# A nanobody against the bacterial chaperone SurA

This site on SurA mixes two kinds of chemistry. Its helices and loops place leucines and alanines, which favor burial, beside arginines and glutamates, which are costly to remove from water without a polar partner. A binder has to accommodate both on one surface.

Target sequence: MPAPRARRKAPLWLACGLLPAALGIALGSGVTAHAAPPPPAPAVEEGRVVDRVVAVIEGQVLTQSELEMEARVALIQRGAVQAAALPLDEQTLRGALELSINQRLQVLSADRLQAFPAEPAEVEARLDAVRARLGGEVALQRFLDRHGVDRDALEAVLARGLRAERILDSRVRLKAQVSEAEVRHHYDAHRDLYPGEFDQAARTAIREELVRARYGELAAQALAEVRRSAQVRRVAPFAREARR

Starting nanobody (VHH): EVQLVESGGGLVQAGGSLRLFCAASGFTLRLAEVAWLRQAPGKRREWVAYIESTKFIIYADSVRDRFTISRDNAKNTVSLQMNSLKPEDTAIYFCAADRYYNGLIIPDLEKFDHWGQGTQVTVSS

Co-folded model of the target and the binder:
Amino acid sequence: MPAPRARRKAPLWLACGLLPAALGIALGSGVTAHAAPPPPAPAVEEGRVVDRVVAVIEGQVLTQSELEMEARVALIQRGAVQAAALPLDEQTLRGALELSINQRLQVLSADRLQAFPAEPAEVEARLDAVRARLGGEVALQRFLDRHGVDRDALEAVLARGLRAERILDSRVRLKAQVSEAEVRHHYDAHRDLYPGEFDQAARTAIREELVRARYGELAAQALAEVRRSAQVRRVAPFAREARR
Amino acid sequence: EVQLVESGGGLVQAGGSLRLFCAASGFTLRLAEVAWLRQAPGKRREWVAYIESTKFIIYADSVRDRFTISRDNAKNTVSLQMNSLKPEDTAIYFCAADRYYNGLIIPDLEKFDHWGQGTQVTVSS
Repeated sequence: MPAPRARRKAPLWLACGLLPAALGIALGSGVTAHAAPPPPAPAVEEGRVVDRVVAVIEGQVLTQSELEMEARVALIQRGAVQAAALPLDEQTLRGALELSINQRLQVLSADRLQAFPAEPAEVEARLDAVRARLGGEVALQRFLDRHGVDRDALEAVLARGLRAERILDSRVRLKAQVSEAEVRHHYDAHRDLYPGEFDQAARTAIREELVRARYGELAAQALAEVRRSAQVRRVAPFAREARR
Repeated sequence: EVQLVESGGGLVQAGGSLRLFCAASGFTLRLAEVAWLRQAPGKRREWVAYIESTKFIIYADSVRDRFTISRDNAKNTVSLQMNSLKPEDTAIYFCAADRYYNGLIIPDLEKFDHWGQGTQVTVSS
């Protein structure tokens, strides 16, 4: 298991499919007892939970417990706080997996560029928003305790999202800008929506709408492009079903 | 001219089923987040089900396992299959959408750009 977040790991495994796989000699798809981390054991035996590999994203292992934490954080960020407190079904985990893959692929790009660090103040602002949605510091701590999440792990999830958004923004922001001619054309084509004069307020509103639309399209295209060339191995059964 | 139109509402006996449809015109739902919300008489509007372009789906606890949201990008529609209906499901059901989800920036369930007018669902006991 990655050392960064082993802080509250009571058990175990650790080690590591990471190191042997790093050398990349025919280990990628070789399924032998020694080629990859052992298959996760079946569910809890003597009340002990064994973490499982869900996916491998460009050589980085994503575990069940990591995905569940990321899913609960994403639910809180969406405002679905009640759902974040409940057991996570496979459909929710499949959706969270797609978000996690996108974030991790973007962060890998940021790492290759040695750019886009998550600034502490920005991470704290996201933590503040999570805290507010949960109902304050006491509620936040109760949530962390209930789901076995420490604060450093939560902050790491938020930082990863920030970095992923920054690198995506750097690729799309300038391309999403629109010309004054495009703004004027939109106004002329939609006079029923803009009955007033083509003044500064109308220009600003139209520009913002057109930029937002173009940004969304370009961002979706950029994420799809990175995904097409990425090596993503979906290990858990529910993860393979999400492809459909 | 962006428009969402709900259909499929009506009167049904408790235990019955209904299927609601939300059709979008003026934009495509392919990149959109779409939610169903409902408002019962005298109550605040509450979200019921949510789907985004990557098939990430969330249900309110009160409807989990009874309602199913699905998307048909070819028909540019989202539907809500409602099974095992109860009198407390009686409400006006609204479709709402934000058309600019990109698969990375996490959307907010309470902030949608576009709303339909709603369709009445009445469950008699």

Every structure and binding outcome here comes from computational prediction, not measurement. Residues are numbered sequentially along each chain, without an antibody numbering scheme. Each mutant is made from the running best, initially the starting nanobody, and compared with it.

## The face around target R78

If E52Y/D108G is introduced into the binder, binding is predicted to weaken greatly. Binder E52 in CDR2 normally forms a salt bridge with target R78, and binder D108 in CDR3 forms one with target R133. The mutant lacks both carboxylates and cannot be placed reliably on SurA. Lost charge pairing is a likely cause, though neither mutation is tested alone.

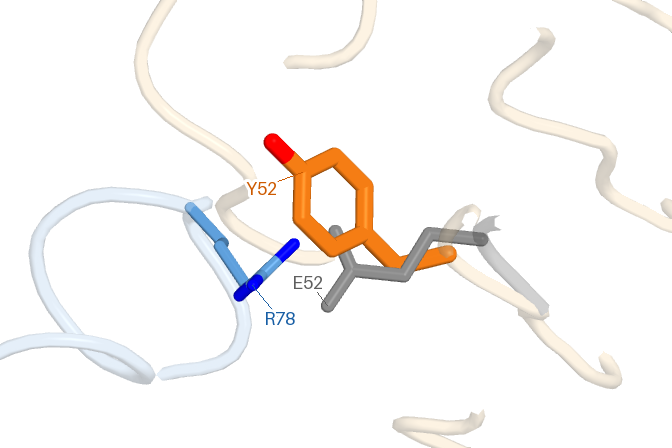
E52Y beside target R78, with the old side chain in gray, the new one in orange and target residues in blue. In every panel, a dashed line is a polar contact in that particular model; the description keeps to bonds found in a majority of the models.

The I106F mutant is predicted to leave the nanobody far less able to bind. Binder I106 in CDR3 nestles among target A74, Q77, R78 and L99, whereas phenylalanine yields no trustworthy complex. Both side chains are hydrophobic, so the size or flat shape of the ring may be the obstacle.

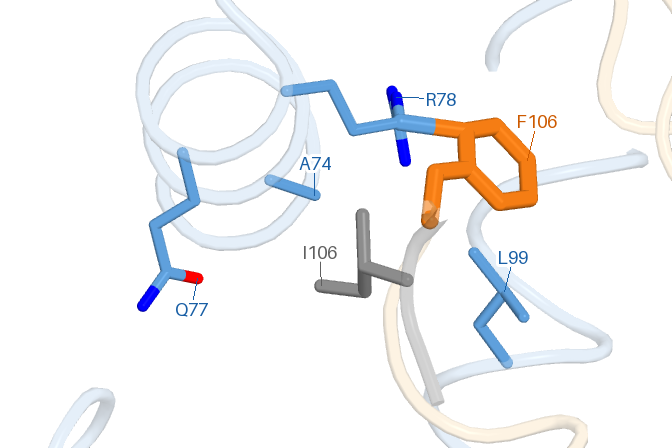
I106F with target A74, Q77, R78 and L99.

Modelled binding by F56P/R99I trails far behind that of the running best. Binder F56 in CDR2 lies against target R78, T92 and G95, while binder R99 in CDR3 pairs with target E209. The mutant's position on SurA is uncertain. The missing ring, proline's backbone constraint and the lost charge could each contribute.

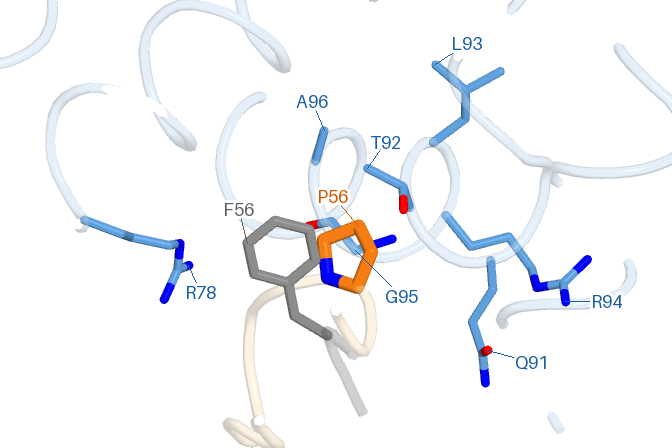
F56P with target R78 and the stretch from Q91 to A96.

The computed effect of P107W on binding, judged against the running best, is a large reduction. Binder P107 rests on target R78, and with tryptophan no dependable binding geometry emerges. Proline may hold CDR3 in a suitable bend, or the indole may be too bulky. The starting nanobody remains the running best.

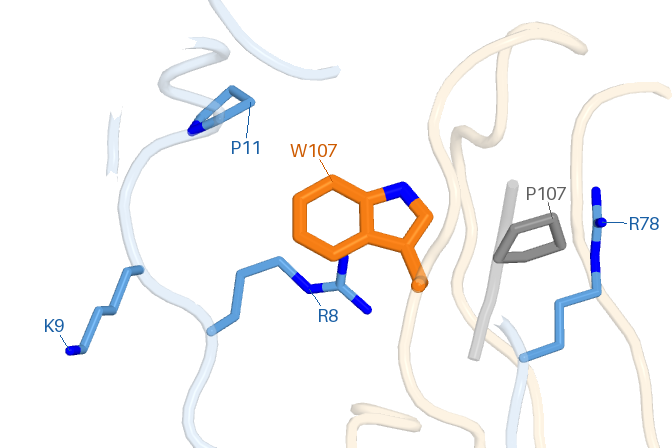
P107W with target R8, K9, P11 and R78.

## CDR3 between the target's helices and N-terminus

If L104Y is introduced, binding is predicted to improve greatly. Binder L104 sits among target N102, Q103, A164, E165 and L168. In a shifted pose, tyrosine instead meets target P11, D169 and Y215 and hydrogen bonds to D169. A ring with a polar tip plausibly suits this partly charged patch.

The changes spread across the interface. Binder R30 gains a salt bridge to target E217, binder E1 reaches target L193, and binder F56 trades target T92 for L99. Binder N102 leaves target A219, and binder G103 loses its backbone hydrogen bond to target N102. L104Y is carried forward.

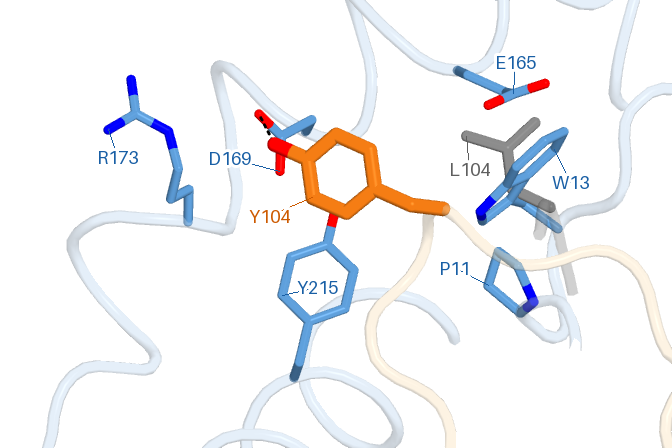
L104Y with target P11, W13, E165, D169, R173 and Y215.

The Y100A mutant is expected to be less able to bind SurA. Binder Y100 covers target E209, R212 and A213, while alanine only grazes target G216. The nanobody shifts, making some new contacts but losing the salt bridges from its R30 and R99 to target E217 and E209, respectively. A methyl group may be too small to brace this edge.

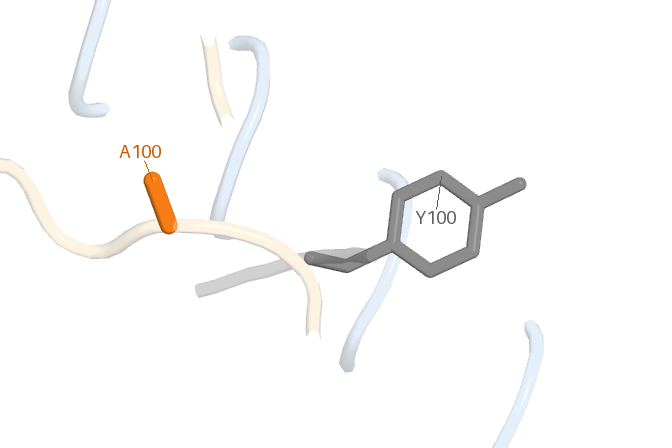
Y100A, with no target residue close enough to be drawn.

Predicted binding by N102T falls far short of the running best. Binder N102 only brushes target P11, R212 and Y215, and threonine keeps no consistent contact. Such light contacts hardly explain so large a loss. The pose moves and binder Y104 leaves target Y215, so the branched threonine may act by reshaping the loop.

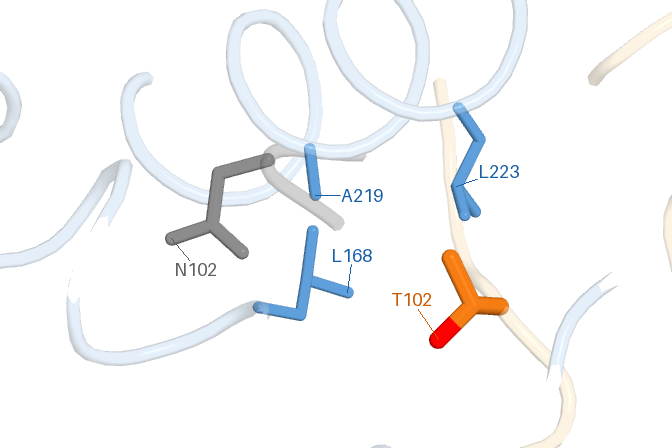
Binder N102T with target L168, A219 and L223.

The modelled effect of K111F is a steep reduction in binding. Binder K111 lies against target R7, despite their like charges, and makes a backbone hydrogen bond to target K9. Phenylalanine removes the apparent repulsion, yet gives no credible complex. The contacts leave this unexplained, and L104Y remains the running best.

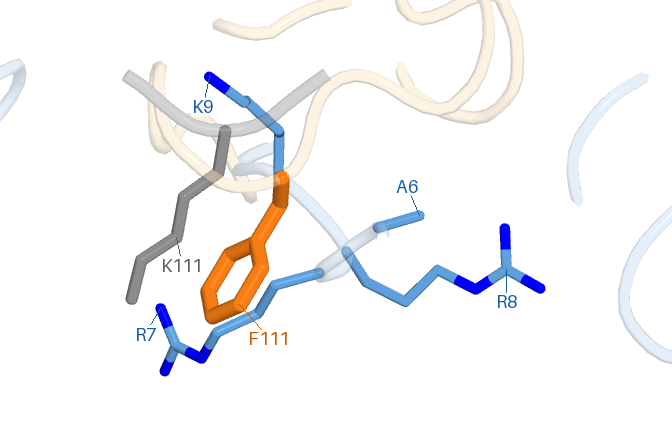
K111F with target A6, R7, R8 and K9.

## CDR2 and the length of CDR3

If I58Y/P107N is introduced, binding is expected to weaken sharply. Binder I58 in CDR2 fits against target L75, R78 and A80, and binder P107 also touches that arginine. The mutant has no well-defined bound arrangement. Compact nonpolar residues may suit this surface better than larger or more polar ones, but the two effects cannot be separated.

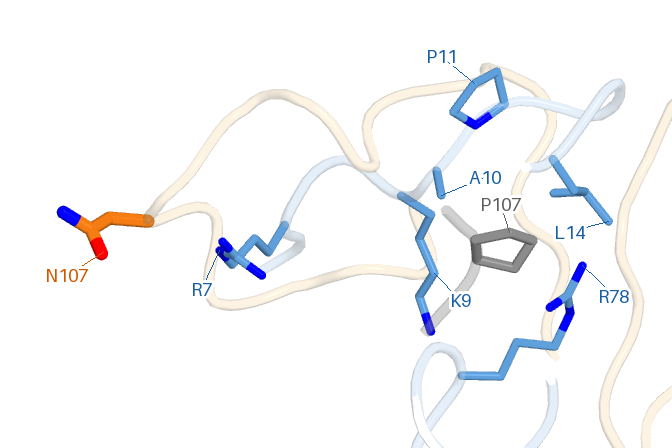
P107N with target R7, K9, A10, P11, L14 and R78.

The Y100Q/L109E mutant is predicted to leave the nanobody much less able to bind. Binder Y100 contacts target E209, R212 and A213. Binder L109 leans on target R78 and A80, with a main-chain hydrogen bond to the R78 backbone. The mutant's complex is too uncertain to read. Glutamate might look like a partner for the arginine, but it could bury a charge where leucine supplies nonpolar contact. Y100Q may also contribute.

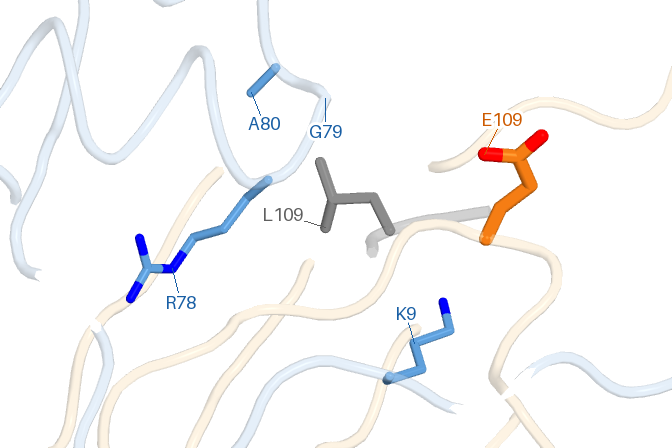
L109E with target K9, R78, G79 and A80.

Computed binding by Y104M/I106M lags far behind the running best. Binder Y104 touches target P11 and Y215 and hydrogen bonds to D169. In this pose, binder I106 meets target A10 and Q77 and pairs its backbone with that of A10. With both methionines, no convincing placement appears. Flexible chains may substitute poorly for a ring and a branched side chain, though either mutation could dominate.

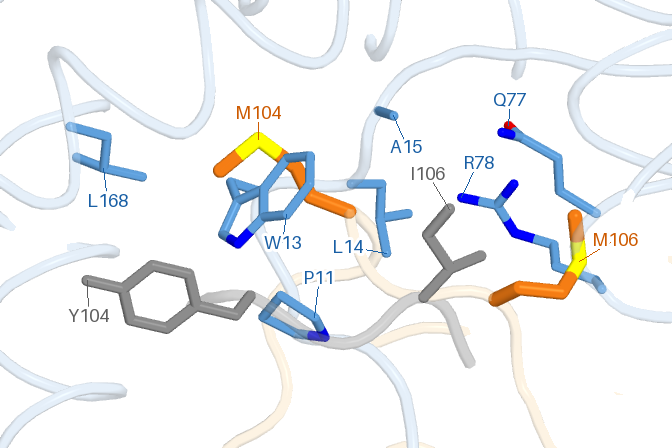
Y104M/I106M with target P11, W13, L14, A15, Q77, R78 and L168.

Judged against the running best, the predicted effect of D98L is a large loss of binding. Binder D98, at the base of CDR3, touches target K9, while the leucine mutant cannot be positioned with confidence. That modest contact is an incomplete explanation, and the aspartate may also support the loop's shape.

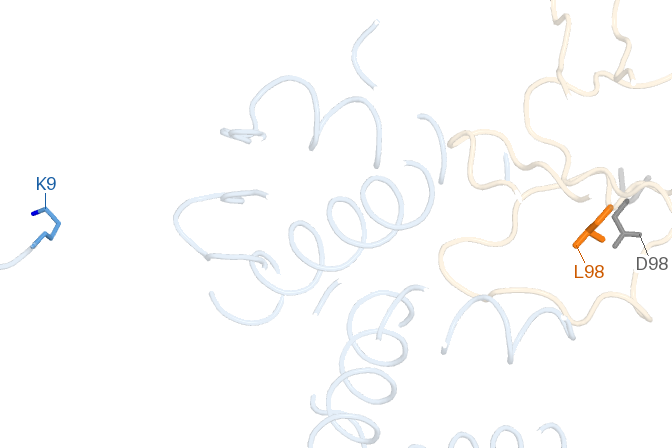
D98L beside target K9.

If I58S is introduced, modelled binding weakens severely. Serine is too short and polar to reproduce the isoleucine's fit against target L75, R78 and A80, and no reliable complex results. This single mutation suggests that nonpolar bulk matters at binder position 58. The running best still carries only L104Y.

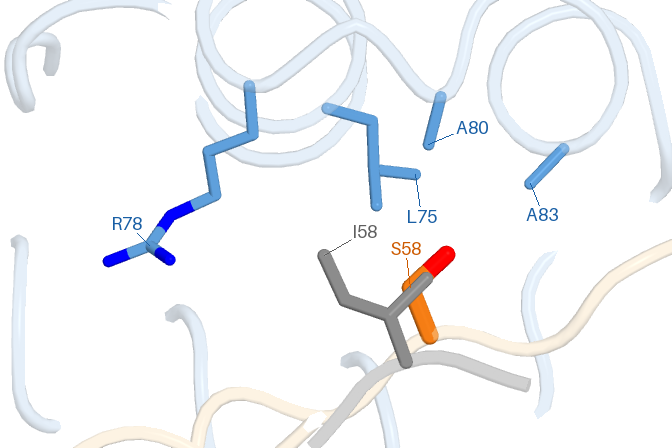
I58S with target L75, R78, A80 and A83.

## The patches around target E165 and R212

The I105G mutant is predicted to leave the nanobody better able to bind. Binder I105 lies along target K9, A10 and P11, with a main-chain hydrogen bond to A10. Glycine instead uses its backbone to hydrogen bond with target E165, and binder W115 loses contact with target P4. Removing the side chain may let CDR3 settle against the helix in preference to the target's N-terminal segment. I105G joins L104Y in the running best.

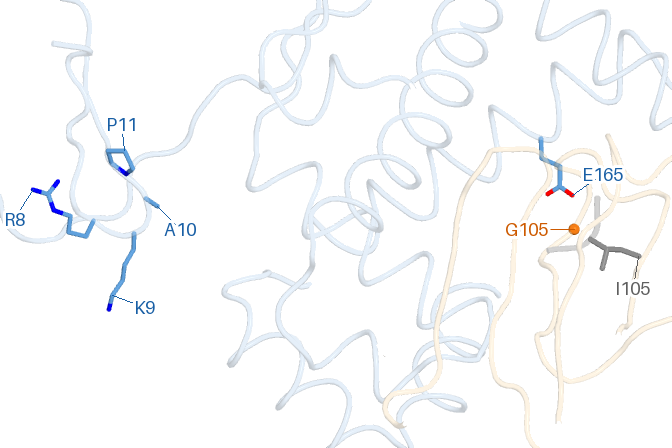
I105G with target R8, K9, A10, P11 and E165.

Modelled binding by Y100N resembles that of the running best. Binder Y100 hydrogen bonds to target E209 and also contacts R212 and A213, whereas asparagine keeps only the R212 contact. The pose shifts, bringing binder R64 against target L86. The ring therefore seems dispensable in this background, although alanine fares worse than tyrosine in the earlier one. Y100N is not carried forward.

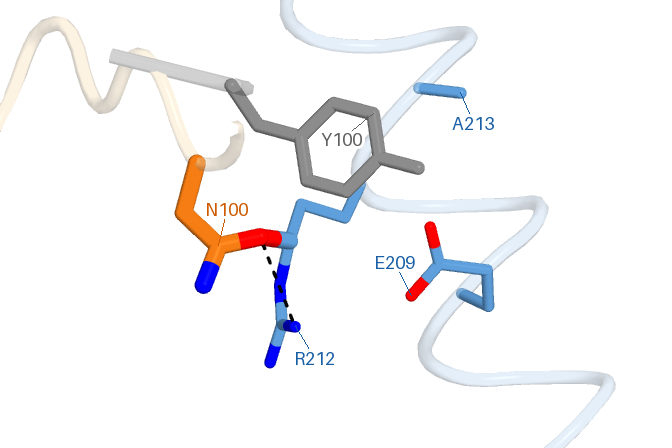
Y100N with target E209, R212 and A213.

The computed effect of the reversion Y104L is a reduction in binding. In the running best, binder Y104 lies against target E165 and Y215. Leucine settles instead among target N102, Q103, Q106, A164, L168 and L223, and as the pose moves, binder W47 parts from target A80. Tyrosine is favored here even without its earlier hydrogen bond to target D169, which suggests that placement of the ring matters more than that particular bond. Y104 stays.

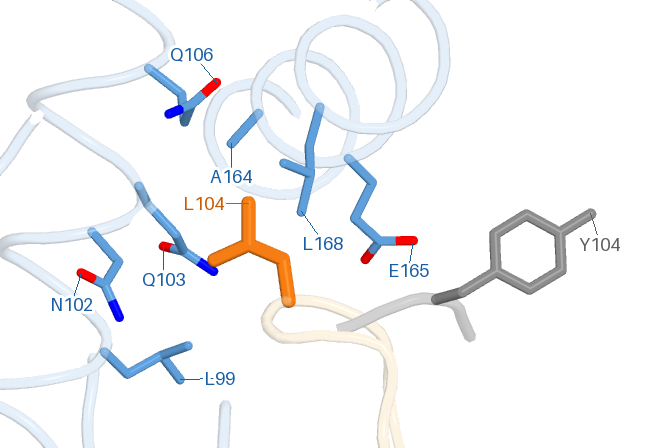
Y104L with target L99, N102, Q103, Q106, A164, E165 and L168.

If E33Q/D113E is introduced, binding is predicted to improve. Binder position 33 in CDR1 has no persistent target contact as either residue. Binder position 113 in CDR3 forms a salt bridge with target R212 both before and after, and binder I57 loses its contact with target Q91. These contacts do not explain the gain. Glutamate's longer reach or the removal of a charge at position 33 could help, but neither is isolated. Both mutations are carried forward.

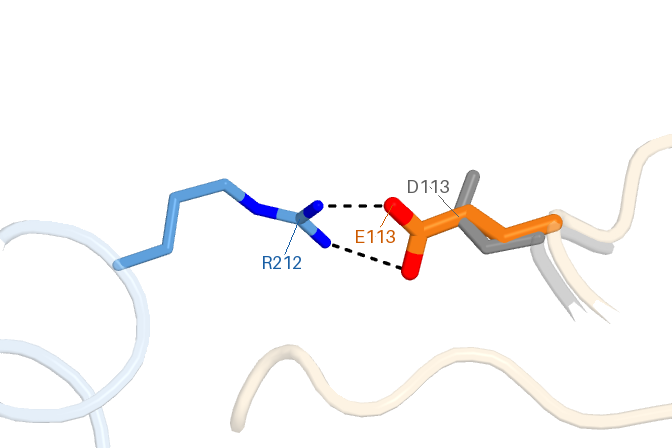
D113E beside target R212.

## The whole interface

The best design overall is E33Q/L104Y/I105G/D113E. It is predicted to bind far better than the start, and its interface is modelled with confidence.

Final sequence: EVQLVESGGGLVQAGGSLRLFCAASGFTLRLAQVAWLRQAPGKRREWVAYIESTKFIIYADSVRDRFTISRDNAKNTVSLQMNSLKPEDTAIYFCAADRYYNGYGIPDLEKFEHWGQGTQVTVSS

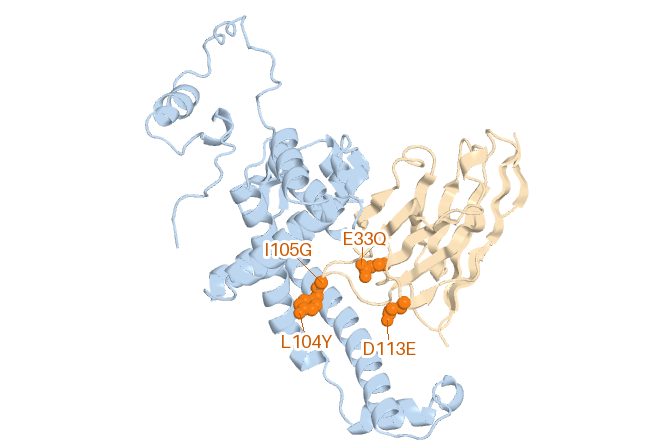
The final complex, with SurA in pale blue, the nanobody in pale orange and side chains that differ from the start as orange spheres.

The predictions favor a binder that surrounds target R78 with nonpolar side chains and answers its charge. Binder F56, I58, P107 and L109 supply the nonpolar surface, L109 adds a backbone hydrogen bond, and E52 provides the salt bridge. Binder I106 sits alongside, against target Q77 and R126. Single mutations support keeping binder I58, I106 and P107, while the case for E52, F56 and L109 rests on contacts and paired mutations.

In the middle of CDR3, the models prefer tyrosine at 104, which in the final complex lies against target E165, D169 and Y215 and hydrogen bonds to R173. They also prefer glycine to isoleucine at 105, and asparagine to threonine at 102. Position 100 accepts tyrosine or asparagine. Complementary charges complete the interface, with binder R30, R99, D108 and E113 pairing with target E217, E209, R133 and R212, respectively.

The predictions argue against bulky aromatics at binder positions 106 and 107, serine at 58, alanine at 100, and hydrophobic replacements such as D98L and K111F. Contacts with the target's N-terminal segment are absent from the final interface and are a doubtful basis for design. What the models favor is a close nonpolar fit around target R78, a tyrosine and glycine beside target E165, and matched charges around them.